User: The target is a DUF985 domain-containing protein. How does the starting minibinder sit on it?

Target sequence: MEIKDLIKHFNLEPHPEGGYFKESYRAQSKTQTPNGERNVSTAIYFLIPNGKKSAFHRIASDEVWHFYLGVPLNIFEISPYGTLTKVVLGQDLKAGQKLQHVIPAGTWFGAIPENNSGYSFVGCTVAPGFDFEDFEMANRSKLIEMYPDAKNIIEMLTD

Starting design: GEKERKARSDKIVRKRIKSFDELQAKAVAPADKYKIRLYKLWSKALLMKNRGNKKEVIKVYREVVELNKEAGAKQDLEDAERKLKEAKQ

Predicted structure:
């Protein structure tokens, strides 16, 4: 399955963060959050080609990533307590890869395909639903200041 | 309480906007300029919502609509138009 076939089949469009995406679901039901009213849940298809990344960012809701196709995807997280962790999203369960992973609200995270070839194709579900008002893209120098032990990873996943 | 949480949120969003101002000053590529402007506008909208300024929220949402029209960003435009419509209700 080539990148162009996935883009066409799922009507994927360029994402401001990087890669290609399509919102596949937005619940009509609403819930209240500290940042205002939100749809109860949202879901997207997300395609990250070779040479692209999901840069370090955080949101105000839990986000679940679901592996679909392609090469394994490295997810790096910096907890609110400063702990850097790596999760590999993929199909090789014997190697410890996960098909599904939850990023808790307020966690800085980014993602990049494990290899420099191919792509990673995933789903992302957010509850309470995604809203750019909750979205914060990392500033490289400020994030390194807060978490200096994660400098190399931050530089890899910021612009 | 609620006042303390709101004040903390306001401070966080103002810092976020200042960070985007710094990134905007350095951006060269058109795609980077677009995404930084987009993120900054959404942060401004949240700030105005937290302050109860409905008129300014609508004004900012209109700016997001226009930005996405200029960029040809179809899904982002649809999202912005939906939010603008809801804010006018």

Expert: Binder helix 1 lies along the target from Glu133 to Lys142. Helix 2 covers a largely nonpolar patch formed by target Pro16, Phe132, Phe135 and Met137, and helix 3 supplies a hydrogen bond to target Glu133. Helix 4 meets the target's strands around Glu13 and Phe21 and forms salt bridges farther along. All structures and binding effects discussed here are computed, not measured. Each candidate is compared with the template, meaning the best design so far.

User: Binder Arg16 packs against target Glu136, forms a salt bridge with it and hydrogen-bonds to the backbone of Glu133. What does Arg16Lys do to affinity?

Expert: It sharply reduces predicted affinity, so Arg16 stays. Lysine still touches target Glu136 and hydrogen-bonds to the backbone at Glu133 and Phe135, but the salt bridge is gone, as is the one between binder Lys35 and target Asp159. Arginine's longer reach and broader charged group probably let it engage backbone and carboxylate together.

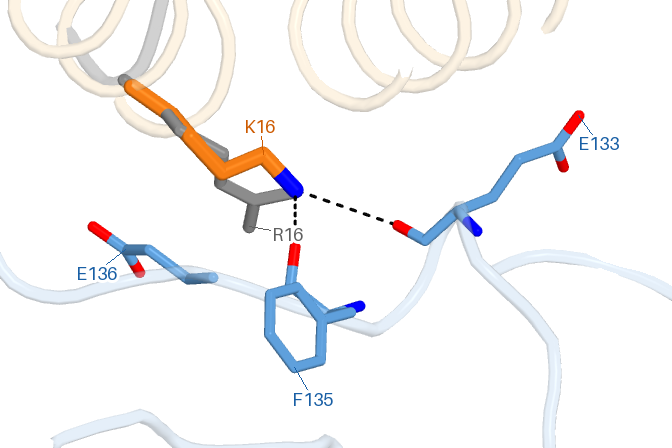
Arg16Lys beside target Glu133, Phe135 and Glu136, with the old side chain gray, the new one orange and target residues blue. Each close-up shows one of several predicted models, with close polar atoms joined by dashes; the description keeps to bonds found in a majority of the models.

User: Trp42, on binder helix 2, rests against target Phe132. Does Trp42Tyr undermine what the template already does well?

Expert: No, it builds on it, with better predicted binding, and Tyr42 enters the template. Tyrosine keeps the contact with target Phe132 and adds one with Glu133. The smaller aromatic ring may simply fit this spot better.

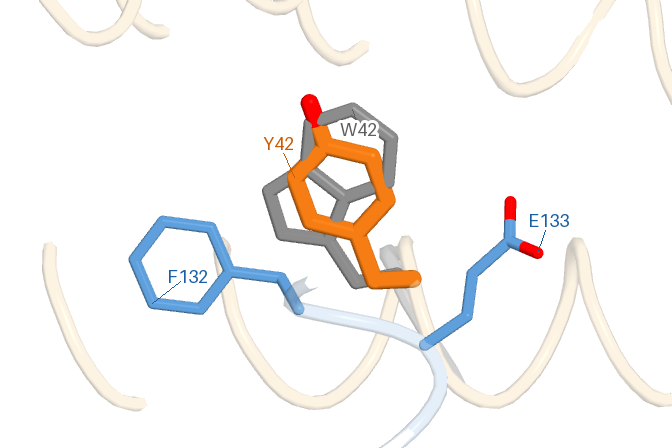
Trp42Tyr with target Phe132 and Glu133.

User: Asp76, on binder helix 4, only grazes target Pro16, Phe21 and Phe132. What's Asp76Leu likely to do to binding?

Expert: The predictions say it enhances it, so Leu76 is carried forward. Leucine settles against all three target residues. Their rings are nonpolar, and a hydrocarbon side chain presumably suits them better than a carboxylate that prefers water.

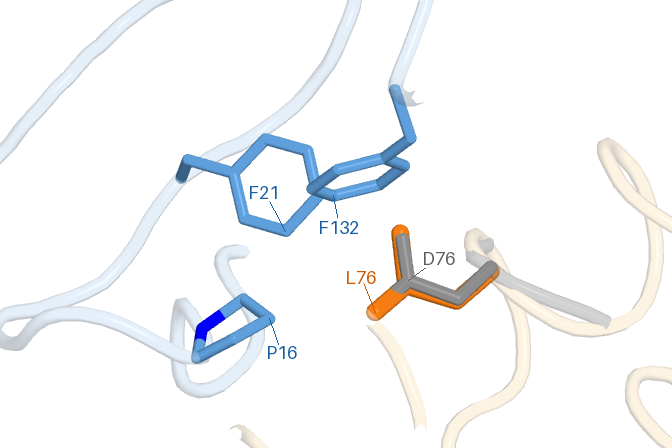
Asp76Leu with target Pro16, Phe21 and Phe132.

User: Next door, binder Gln75 touches target Glu13, Phe21 and Lys22. It hydrogen-bonds to the backbone of Phe21 and Glu23, and through its own backbone to Glu13. How does Gln75Ser affect affinity?

Expert: It leaves predicted affinity about where it is, and the template keeps Gln75. Serine retains the backbone bond to target Glu13 and adds a side-chain bond to it, which may offset the loss of glutamine's other contacts.

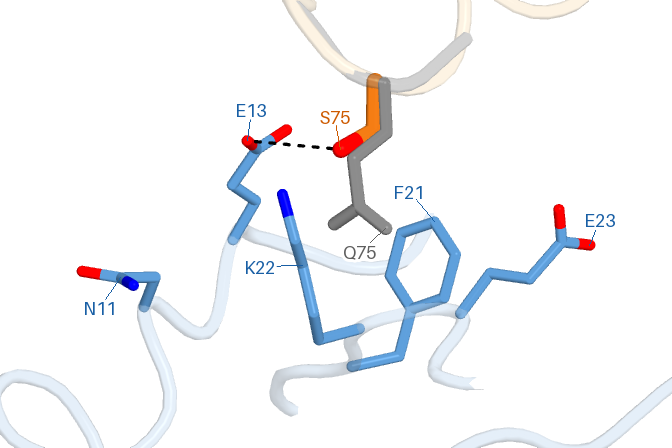
Gln75Ser with target Glu13, Phe21, Lys22 and Glu23.

User: Lys35, on binder helix 2, lies against target Pro16 and forms a salt bridge with Asp159. Does Lys35Arg undercut the template?

Expert: No, it keeps pace in the predictions, though without a gain Lys35 stays. Arginine makes the same two contacts, so either long, positive side chain seems to serve here.

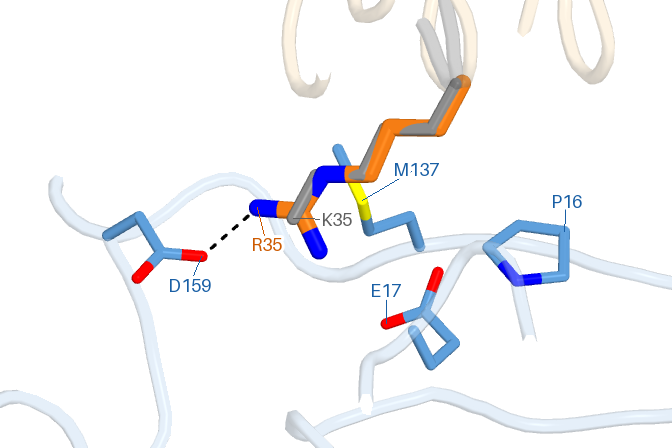
Lys35Arg with target Pro16, Glu17, Met137 and Asp159.

User: On the same helix, binder Asp32 sits near another negative charge, target Asp159. What's the likely effect of Asp32Gln?

Expert: Little or no change in binding is predicted, and Asp32 remains. Glutamine removes the charge and rests against target Asp159. The apparent repulsion may cost little to begin with, perhaps because water screens it.

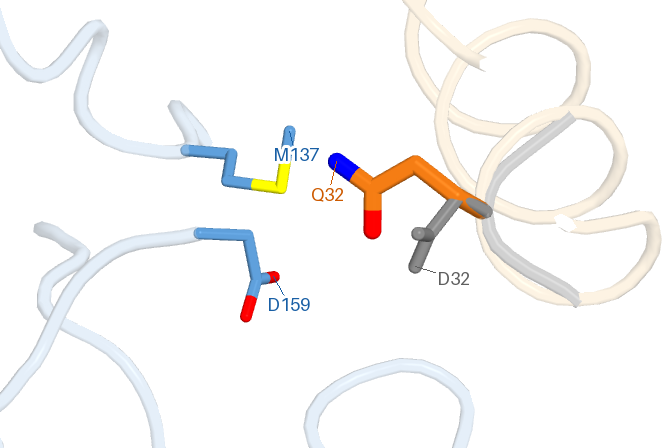
Asp32Gln with target Met137 and Asp159.

User: Lys83, on binder helix 4, forms salt bridges with target Asp131 and Glu133. What does Lys83Met do to affinity?

Expert: It lowers predicted affinity by a wide margin, so Lys83 is retained. This candidate cannot be placed reliably on the target, which leaves its contacts unknown. Methionine is uncharged, however, and losing both salt bridges is a plausible cause.

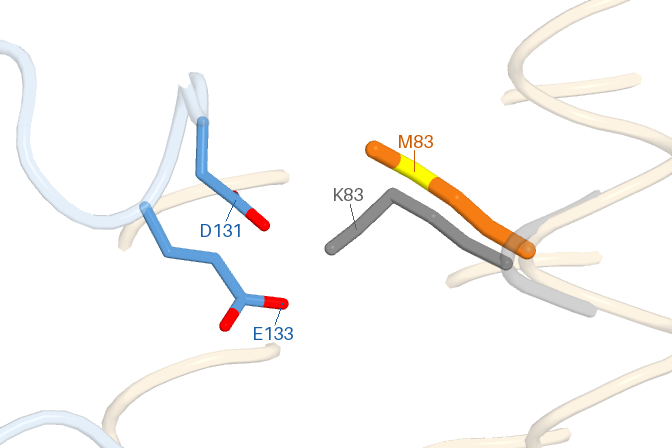
Lys83Met, overlaid on the template's pose, with target Asp131 and Glu133.

User: Leu23, on binder helix 1, leans on target Asn139. Does Leu23Val undermine the template's hold?

Expert: Yes, modelled binding is weaker, and Leu23 stays. Valine only brushes target Met137 and Asn139. It is probably too short to pack well, and its branching close to the backbone is also less suited to a helix.

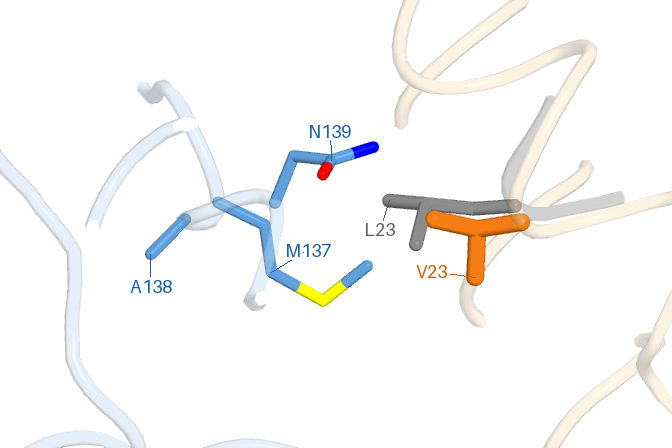
Leu23Val with target Met137, Ala138 and Asn139.

User: Back to binder Lys35, with its contact to target Pro16 and salt bridge to Asp159. What's Lys35Met likely to do to binding?

Expert: It is expected to diminish it, so the template is unchanged. Methionine touches target Pro16, Glu17 and Met137, but the salt bridge disappears, and binder Leu23 loses its contact with target Asn139. Since arginine is tolerated here, positive charge seems to be worth more than the added packing.

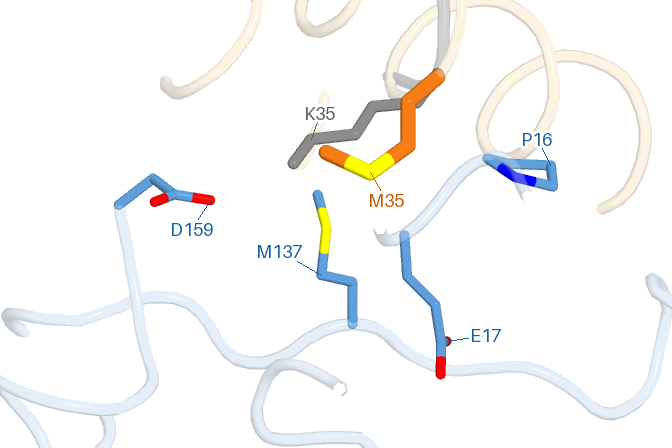
Lys35Met with target Pro16, Glu17, Met137 and Asp159.

User: Tyr39, on binder helix 2, nestles among target Pro16, Phe132, Phe135 and Met137. What happens to affinity with Tyr39Leu?

Expert: Computed affinity hardly moves, and Tyr39 is kept. Leucine holds on to target Phe132, Phe135 and Met137 but not Pro16, while binder Leu38 comes away from target Phe132. A sizeable nonpolar side chain may be enough at this position, even without a ring.

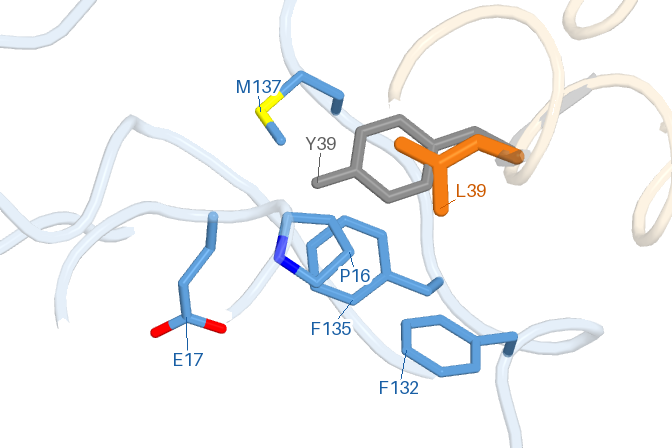
Tyr39Leu with target Pro16, Phe132, Phe135 and Met137.

User: Binder Arg16 still links the target's Glu133 backbone and Glu136 side chain. Does Arg16Asn undermine what the template does well?

Expert: Yes, predicted binding falls, and the replacement is dropped. Asparagine touches target Glu136 but makes neither the salt bridge nor the backbone hydrogen bond. Both replacements here lose that bridge, which suggests it matters, although the contacts don't establish why lysine fares worse than asparagine.

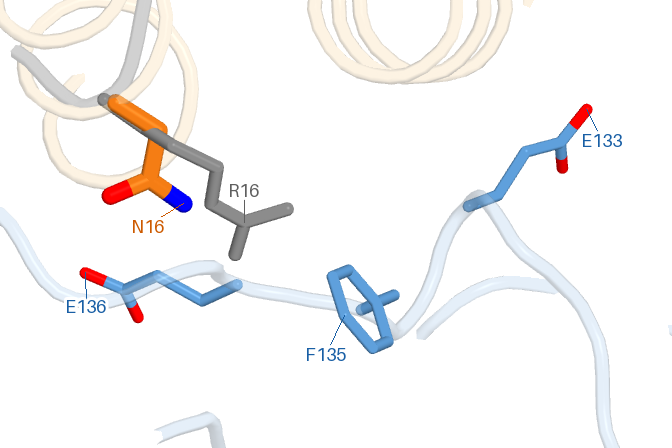
Arg16Asn with target Glu133, Phe135 and Glu136.

User: Binder Gln75 sits against target Glu13, Phe21 and Lys22 and bonds to the strand's backbone. What would Gln75Asp do to binding?

Expert: It is predicted to weaken it, so Gln75 remains. Aspartate gains a salt bridge with target Lys22, but loses the bonds to the Phe21 and Glu23 backbone and puts negative charge beside Glu13. Binder Asp79 also loses a salt bridge with target Arg26. Serine gives up the same backbone bonds without evident harm, so the charge is the likelier problem.

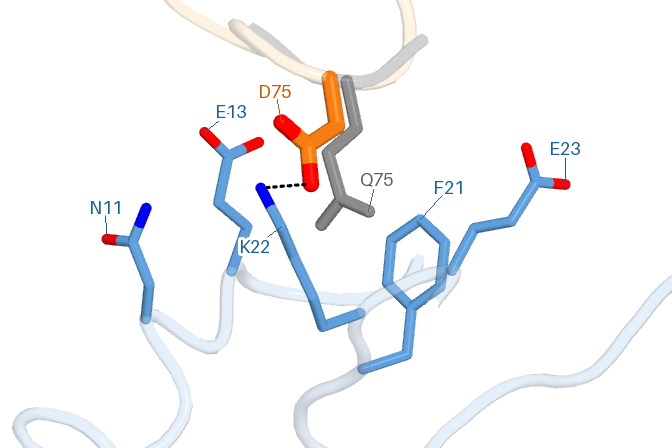
Gln75Asp with target Glu13, Phe21, Lys22 and Glu23.

User: Glu86, near the end of binder helix 4, forms a salt bridge with target Lys30. What does Glu86Tyr do to affinity?

Expert: It leaves modelled affinity essentially alone, and Glu86 stays. Tyrosine trades the bridge for a hydrogen bond to target Glu37. The two interactions may be of similar value, or neither may contribute much.

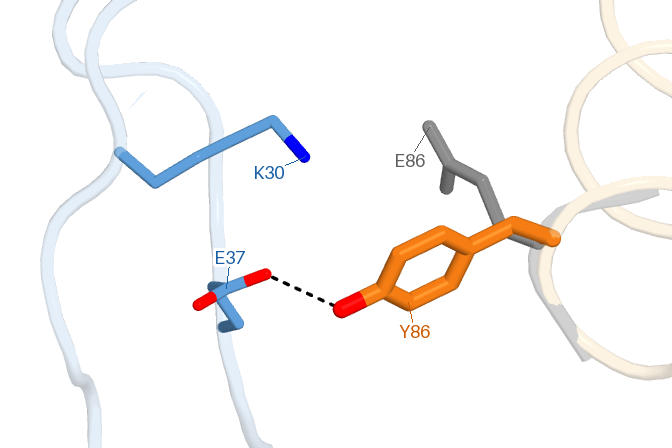
Glu86Tyr with target Lys30 and Glu37.

User: Phe20, on binder helix 1, lies against target Met137. Does Phe20Tyr detract from the template?

Expert: No, it improves predicted binding, and Tyr20 joins the template. The ring keeps its contact, and the added hydroxyl hydrogen-bonds to the backbone of target Met137, a likely source of the gain. Binder Ile36 also picks up contact with target Met137, and binder Ser19 with target Lys142. These apparently outweigh binder Leu76 losing target Phe21 and binder Lys83 nearing the positive target Arg38.

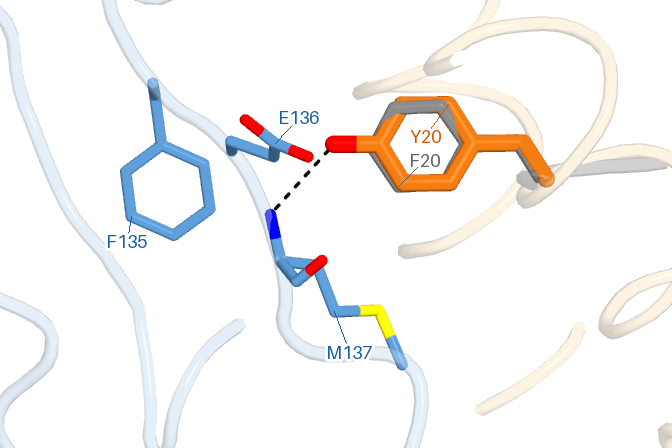
Phe20Tyr with target Phe135, Glu136 and Met137.

User: Binder Asp32 is still close to the like-charged target Asp159. What's Asp32Glu likely to do to binding?

Expert: Likely nothing, according to the predictions, so Asp32 is kept. Glutamate makes no lasting contact with the target. Taken with the glutamine candidate, this suggests that the position has little influence.

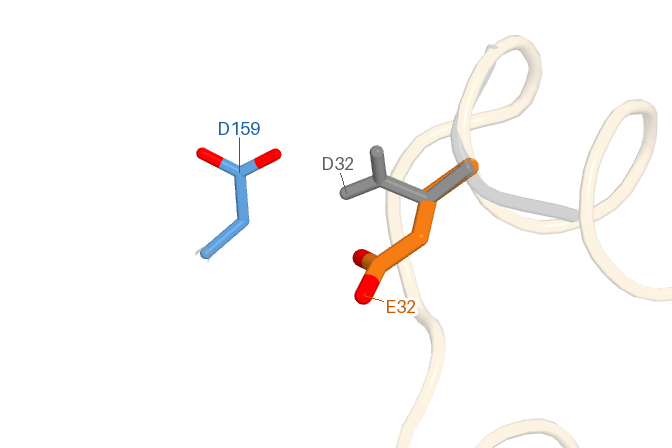
Asp32Glu with target Asp159.

User: Arg82, on binder helix 4, touches target Arg26 even though both are positive. How does Arg82Ala change affinity?

Expert: Predicted affinity is about the same, and Arg82 remains. Alanine has no persistent target contact, so lost packing may balance relieved repulsion. Elsewhere, binder Lys49 gains a hydrogen bond to the backbone of target Asn35, while binder Glu86 loses its bridge to target Lys30 and approaches the negative target Glu37.

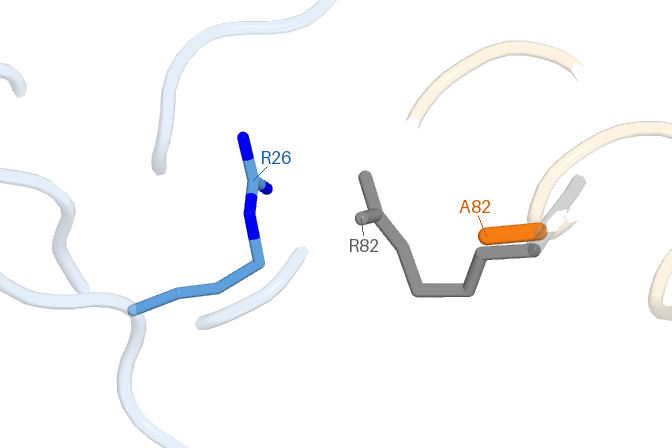
Arg82Ala with target Arg26.

User: Which design comes out best overall?

Expert: The one carrying Phe20Tyr, Trp42Tyr and Asp76Leu. It is predicted to bind far better than the starting design, and its interface is modelled with confidence.

Final design: GEKERKARSDKIVRKRIKSYDELQAKAVAPADKYKIRLYKLYSKALLMKNRGNKKEVIKVYREVVELNKEAGAKQLLEDAERKLKEAKQ

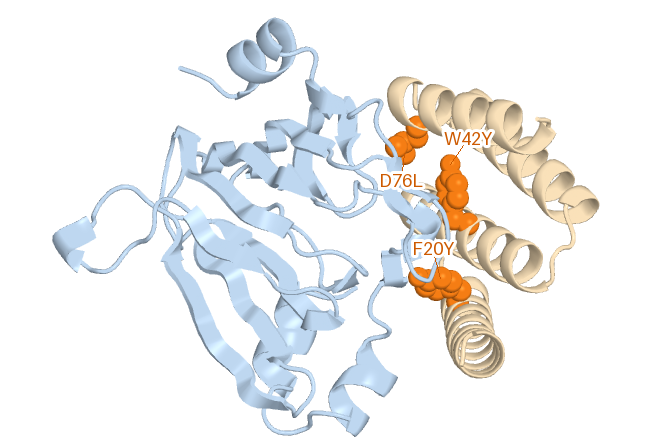
The final complex, with the target pale blue, the binder pale orange and the side chains that differ from the start as orange spheres.

User: What does this target want from a binder?

Expert: The predictions favor nonpolar packing over target Pro16, Phe132, Phe135 and Met137, supported by well-placed positive charges. On the binder, that means leucine rather than aspartate at 76, tyrosine rather than tryptophan at 42, and tyrosine or leucine at 39. Position 20 benefits from a tyrosine that can bond to the target's backbone, and 23 from leucine's reach.

The favored charges are binder Arg16 facing target Glu136, binder Lys83 facing target Asp131 and Glu133, and lysine or arginine at binder position 35 facing target Asp159. Binder position 75 suits a neutral hydrogen-bonding residue such as glutamine or serine, while 32, 82 and 86 tolerate the replacements tried.

The predictions argue against removing those three positive charges, shortening binder Leu23 to valine, or placing an acid beside target Glu13. Even a swap that preserves charge needs care, since lysine does not stand in for binder Arg16.